# Designing a minibinder against a bacterial thioredoxin-dependent peroxiredoxin

Target: MSELQDFQKLVISNAAHVKGLSVGDKAPDFSLPNAVGKNVSLTEMLKSGIVIIKFYRGEWCPICNLDLREVQKNLAEIKSYGASFLAISPQSPDNALTAKEKNSLDYEVLSDADQKVIKAYKLQFDPGDDYHGRRDLTLLNGDGSKTLPVPATFIINTDQTIEAAHVEANYTERMGVAEILGALKVLTEQA

Starting binder: QKEVIKKFKKLKKNFNQFKEQNPNSKRVKRLSQYFEDFEEYFEELLEKLKKGKSSGLKEFLQELLENFEELFERAEEKEKKEQQ

Backbone model:
């Protein structure tokens, strides 16, 4: 088993108790800076339609970049359902700009540098001291903390109700775009 | 650099065999779409590595490859359990 696979097991083990918010919960509101430092409000965006939120670890995470790029490839179809997409990480707005530029992202990439929103969505965990030998989170996170979000996807209806939730301790597993589009189709057909 | 390319080619071969062995699996069909995006991104980064030095790009590629290998291994385990 490679050294990376050992770190993956440690991260997954330390994240295993994290459940996140559930379908039916009211999505916590937030106002977070985007890549240029302008605040973006969840409830303001909900006035225009369904909002999809994806929490990711940071632009330093290779699999996270793949996931962000996959969403971008399908952004036009997501928008065709009247939906908006937000990506949230514990990194600074400068790091969000890096993620947005290197992946050519047209959706908002937000910074939850103090991790208050990550906590409100019940996603925060400590990956453990052995992890910090490979990744110094105090240098990567906007607040210098050693915690991360469990990657998660939430689909939030205009009444602020969580309609879909995918929270997975294995950070390589994600709610794929096909699943997102399927959920959007169901939600908009029932309305 | 050559080691990363060798591992990438081996992963492609193994994944194609897995796909052929499980033509009706929704899990494998979804993973196949994700694998296509992975291939495209990996090749894009590999071209950047070949054209010039990028600090940490080799390690980034290695981690990306290993992350996808883990995802693939978990999918294989899940398919095996469902067939038994």
């Amino acid at each position: 088993m490679s050294e990376l696979q050992d770190f993956q097991k440690l991260v997954i083990s330390n994240a295993a108790h994290v459940k996140g918010l559930s379908v039916g919960d009211k999505a916590p509101d937030f106002s977070l800076p985007n890549a240029v430092g302008k605040n973006v409000s969840l409830t303001e965006m909900l006035k225009s339609g369904i909002v999809i939120i994806k929490f990711y670890r940071g632009e330093w995470c290779p699999i996270c970049n793949l996931d962000l790029r996959e969403v971008q490839k399908n952004l036009a179809e997501i928008k065709s359902y009247g939906a908006s997409f937000l990506a949230i990480s514990p990194q600074s707005p400068d790091n969000a700009l890096t993620a947005k530029e290197k992946n050519s992202l047209d959706y908002e990439v937000l910074s939850d540098a103090d991790q208050k929103v990550i906590k409100a969505y019940k996603l925060q965990f400590d990956p453990g001291d052995d992890y910090h030998g490979r990744r110094d989170l105090t240098l990567l996170n906007g607040d210098g903390s050693k915690t991360l979000p469990v990657p998660a996807t939430f689909i939030i209806n205009t009444d602020q109700t969580i309609e879909a939730a995918h929270v997975e301790a294995n950070y390589t597993e994600r709610m794929g775009v096909a699943e997102i589009l399927g959920a959007l189709k169901v939600l908009t057909e029932q309305a | 650099q050559k080691e990363v390319i060798k591992k990438f080619k081996k992963l492609k071969k193994n994944f194609n065999q897995f796909k052929e062995q499980n033509p009706n699996s929704k899990r494998v069909k979804r993973l196949s779409q994700y694998f296509e995006d992975f291939e495209e991104y990996f090749e894009e980064l590999l071209e950047k590595l070949k054209k010039g030095k990028s600090s940490g790009l080799k390690e980034f590629l290695q981690e990306l490859l290993e992350n996808f290998e883990e995802l693939f291994e978990r999918a294989e385990e899940k398919e095996k359990k469902e067939q038994q």

Every structure and binding outcome described here is computed, not measured.

## E44V+E63S+N67R

Problem: Binder Glu44 forms a salt bridge with target Arg69. Binder Glu63 pairs with target Arg134 and Arg135, and binder Asn67 touches target Ile63 and Thr172. What does E44V+E63S+N67R do?

Solution: Predicted binding is weaker, with no reliable placement. Removing two acids and adding a base probably suits these arginines poorly.

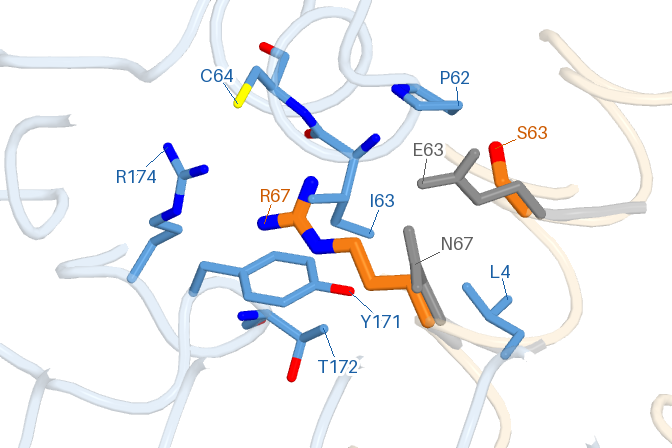
N67R and E63S overlaid on the earlier pose near target Pro62, Ile63 and Thr172, with old side chains gray, new ones orange and target residues blue. In every panel, a dashed line is a polar contact in that particular model; the text goes by what most predictions agree on, which may be fewer bonds.

## Y34H+N67Y

Problem: Binder Tyr34 rests on target Leu66 and Glu70, and binder Asn67 on target Ile63 and Thr172. Does Y34H+N67Y help?

Solution: It is expected to hurt, and the pose is uncertain. Histidine may cover the leucine less well, or tyrosine may crowd its site.

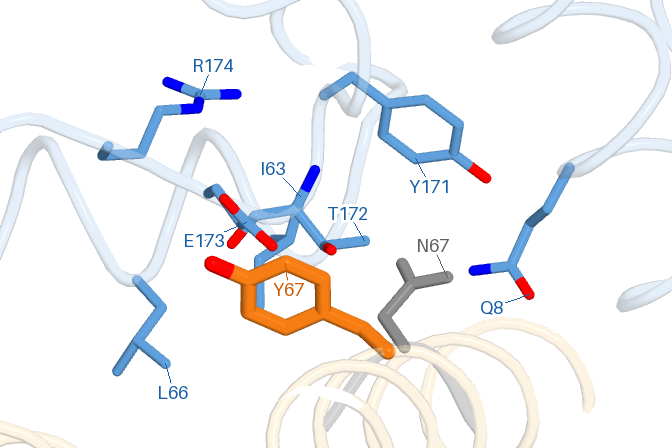
N67Y overlaid on the earlier pose near target Ile63, Tyr171 and Thr172.

## E40I+L64E

Problem: Binder Glu40 pairs with target Lys73, while binder Leu64 covers target Pro62 and Ile63. How does E40I+L64E fare?

Solution: It scores below the working design and docks unreliably. Losing a salt bridge and pressing a charge onto a nonpolar patch could both be costly.

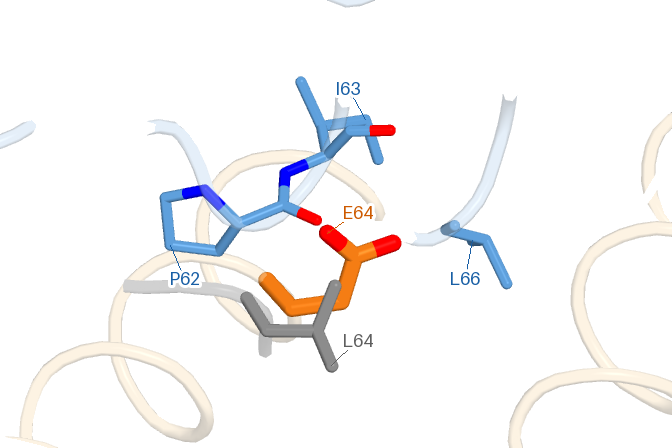
L64E overlaid on the earlier pose beside target Pro62, Ile63 and Leu66.

## E44R+E63M+E66W

Problem: Binder Glu44 and Glu63 pair with target arginines, and binder Glu66 touches target Leu4. What follows from E44R+E63M+E66W?

Solution: Predicted binding is far weaker, with no dependable pose. The salt-bridging acids are gone, and the new arginine may repel target Arg69.

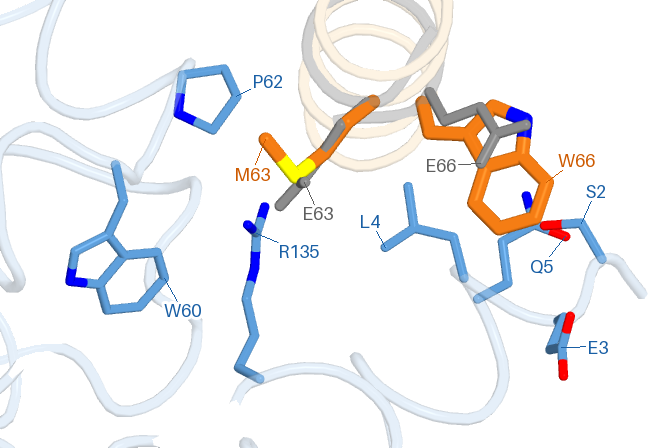
E63M and E66W overlaid on the earlier pose near target Leu4, Pro62 and Arg135.

## Y41M+E70H

Problem: Binder Tyr41 lies across target Asn65, Leu66 and Arg69. Binder Glu70 only grazes target Gln5, Gln8, Asn170 and Thr172. What about Y41M+E70H?

Solution: The pair is predicted to diminish binding and leaves the placement unclear. Methionine may be a poor substitute for the broad ring, though neither mutation is tested alone.

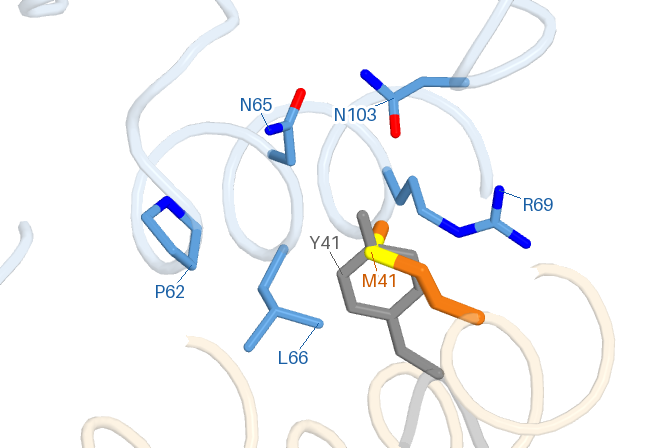
Y41M beside target Asn65, Leu66 and Arg69.

## N67Q

Problem: Binder Asn67 meets target Ile63 and Thr172. Does lengthening it with N67Q matter?

Solution: The mutation is predicted to be neutral and is not kept. Glutamine hydrogen-bonds to the backbone of target Ile63 and touches Tyr171 instead of Thr172, apparently an even trade.

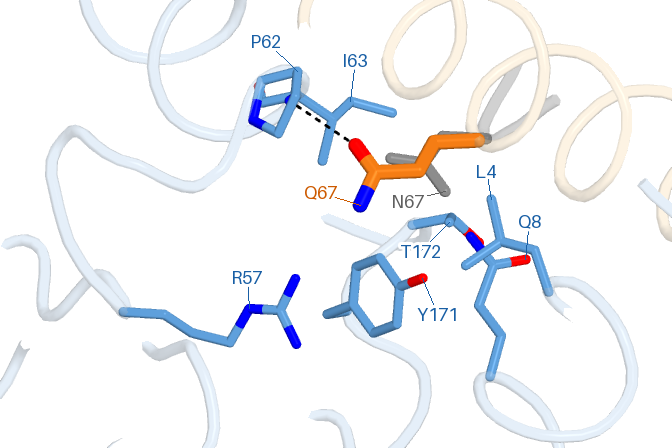
N67Q among target Ile63, Tyr171 and Thr172.

## E40L+E70F

Problem: Binder Glu40 pairs with target Lys73, and binder Glu70 hardly reaches the target. What does E40L+E70F bring?

Solution: It is predicted to be deleterious, and no pose is trustworthy. The loss of Glu40, shared with E40I+L64E, is a plausible cause, but phenylalanine may also fit badly.

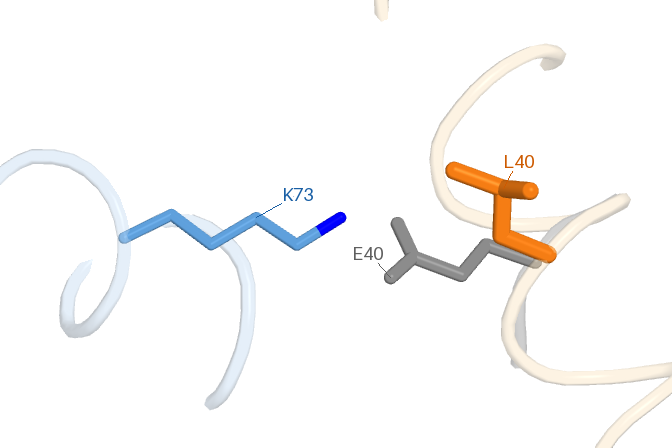
E40L overlaid on the earlier pose beside target Lys73.

## L71I

Problem: Binder Leu71 just brushes target Thr172 and Glu173. Does L71I change anything?

Solution: Predicted binding is stronger, and this variant becomes the working design. Isoleucine settles against target Thr172, and binder Phe68 gains contact with target Leu66. Branching nearer the backbone probably fits this surface better.

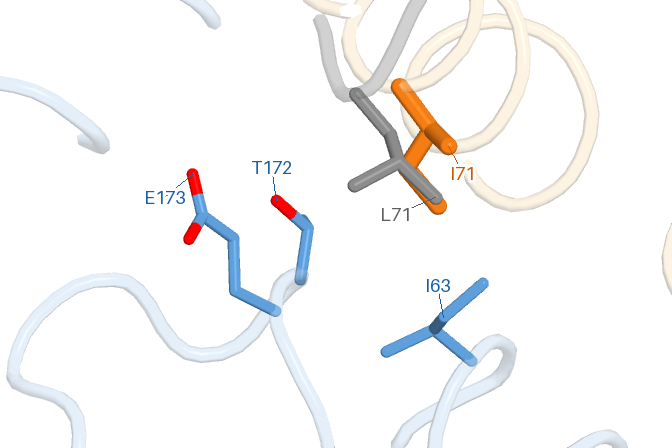
L71I near target Ile63, Thr172 and Glu173.

## D37V+R74H

Problem: Binder Asp37 pairs with target Lys73 but sits near the like charge of target Glu70. Binder Arg74 pairs with target Glu173. How does D37V+R74H fare?

Solution: It scores far above the working design and replaces it. Valine nestles against target Leu66, Arg69 and Glu70, while histidine touches target Thr172 and hydrogen-bonds to Glu173. Binder Tyr34 gains hydrogen bonds to target Asp67 and Arg174, though a few packing contacts elsewhere lapse. Less repulsion and closer packing may outweigh the lost salt bridges, but neither mutation can be credited alone.

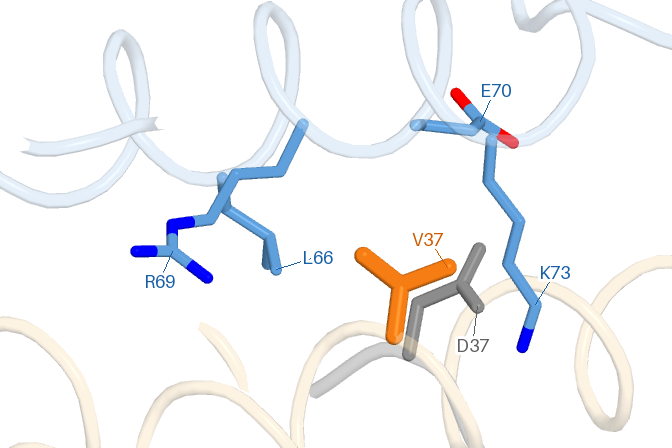
D37V among target Leu66, Arg69, Glu70 and Lys73.

## E63R+N67D+E70D

Problem: Binder Glu63 pairs with target Arg135, and binder Asn67 and Glu70 now both hydrogen-bond to target Tyr171. What does E63R+N67D+E70D do?

Solution: It is expected to hurt greatly. The new arginine makes only glancing contact and loses the salt bridge. Binder Asp67 hydrogen-bonds to target Gln8 instead, while binder Asp70 keeps its bond to Tyr171. Charge reversal near target Arg135 is a likely contributor.

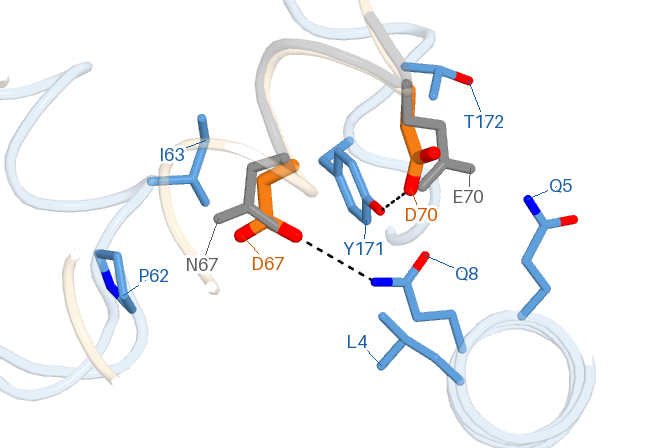
N67D and E70D near target Gln8, Ile63 and Tyr171.

## N67Q in the new setting

Problem: Binder Asn67 touches target Ile63 and hydrogen-bonds to Tyr171. What does N67Q do here?

Solution: Predicted binding is about the same, so asparagine stays. Glutamine bonds to the backbone of target Ile63 in place of Tyr171, suggesting that either amide serves.

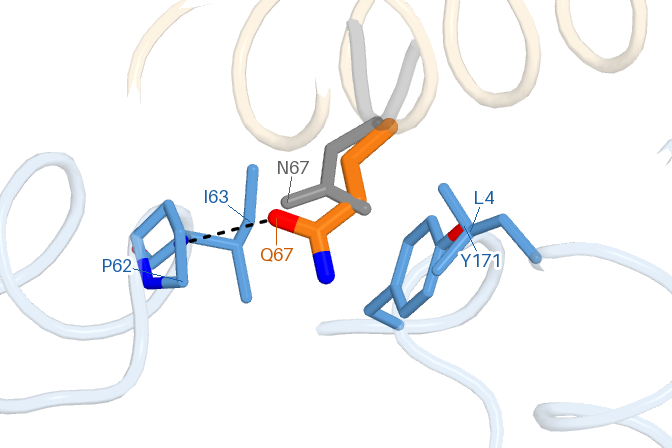
N67Q beside target Pro62, Ile63 and Tyr171.

## E63H

Problem: Binder Glu63 lies against target Leu4 and Pro62 and pairs with Arg135. Can E63H do the same job?

Solution: The variant scores below the working design. Histidine retains only the Leu4 contact, and binder Tyr34 and His74 lose hydrogen bonds to target Arg174 and Glu173. This single mutation suggests that the acid helps anchor the binder, consistent with every other replacement here.

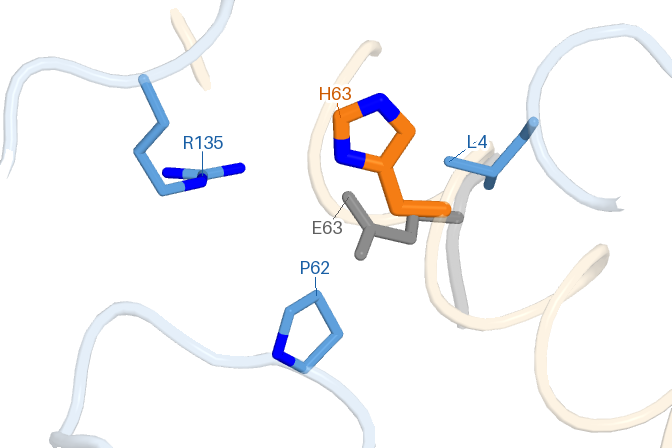
E63H near target Leu4, Pro62 and Arg135.

## R30E+F60Y+L61I

Problem: Binder Arg30 touches target Ala178 and pairs with Glu179. Binder Phe60 rests on target Pro62, and binder Leu61 has no consistent target contact. What comes of R30E+F60Y+L61I?

Solution: The trio is predicted to boost binding and is carried forward. Tyrosine keeps the Pro62 contact and adds a hydrogen bond to target Asn65. Binder Glu30 touches Ala178 without the salt bridge, Ile61 still lacks a steady contact, and Ile71 reaches target Ile63. The added hydroxyl may explain the gain, but it is not tested separately.

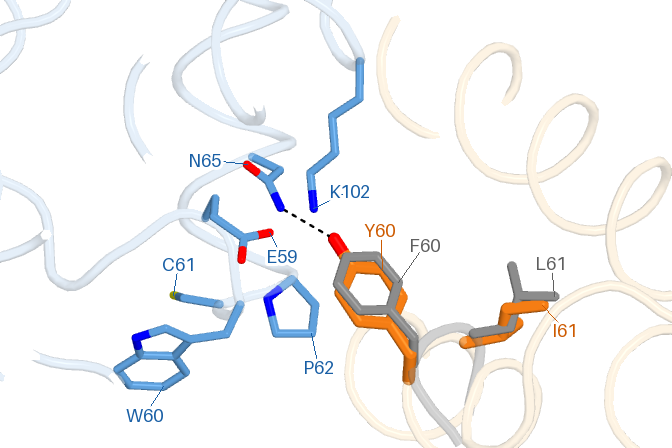
F60Y and L61I near target Trp60, Pro62 and Asn65.

## E70A

Problem: Binder Glu70 hydrogen-bonds to target Gln5 and Tyr171. What happens with E70A?

Solution: It is predicted to be neutral and is not adopted. Alanine still touches Tyr171, so the lost hydrogen bonds seem to add little.

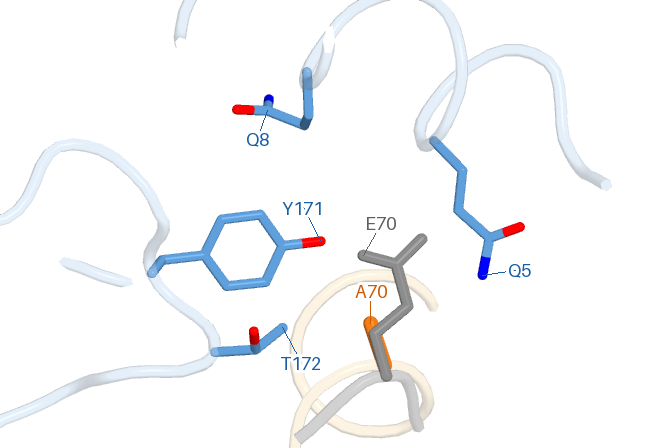
E70A near target Gln5, Gln8 and Tyr171.

## E66P

Problem: Binder Glu66, in the third helix, leans on target Leu4. What is the effect of E66P?

Solution: Predicted binding is much weaker, and the binder cannot be placed reliably. Proline lacks the backbone NH that a helix needs, so it probably distorts this contact helix.

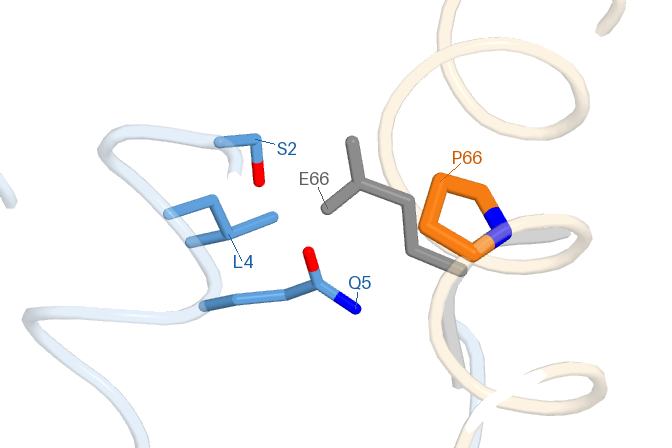
E66P near target Ser2, Leu4 and Gln5.

## What this target wants

The best design carries R30E+D37V+F60Y+L61I+L71I+R74H and scores far above the start, with a confidently predicted interface.

Final binder: QKEVIKKFKKLKKNFNQFKEQNPNSKRVKELSQYFEVFEEYFEELLEKLKKGKSSGLKEYIQELLENFEEIFEHAEEKEKKEQQ

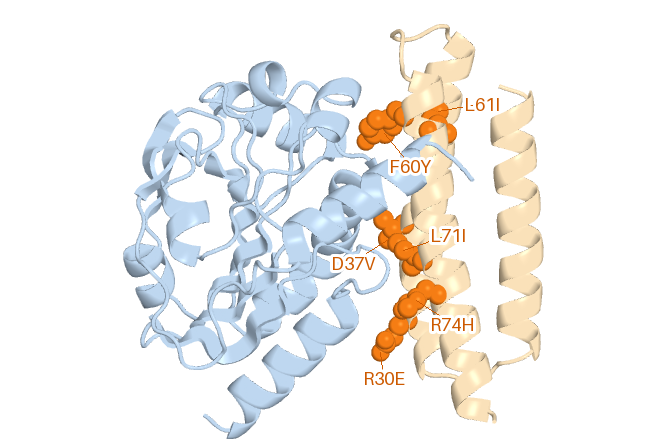
The whole final complex, with the target pale blue, the binder pale orange and side chains that differ from the start as orange spheres.

The predictions favor covering target Pro62, Ile63 and Leu66 with nonpolar and aromatic side chains from the second and third helices: binder Tyr34, Val37, Phe38, Tyr41, Tyr60, Leu64, Phe68 and Ile71. Around this patch, they favor binder Glu63 facing target Arg135 and, on less direct evidence, Glu40 and Glu44 facing Lys73 and Arg69.

Along the target loop from Tyr171 to Arg174, the modelled preference is for an amide at binder position 67 and isoleucine at 71, with histidine at 74 supported only alongside Val37. Binder position 70 tolerates alanine.

The predictions argue against replacing binder Glu63 or putting proline at 66. More tentatively, since these changes come only in combinations, they disfavor a charge at binder position 64, bulky residues at 67 and an acid at 37 beside target Glu70.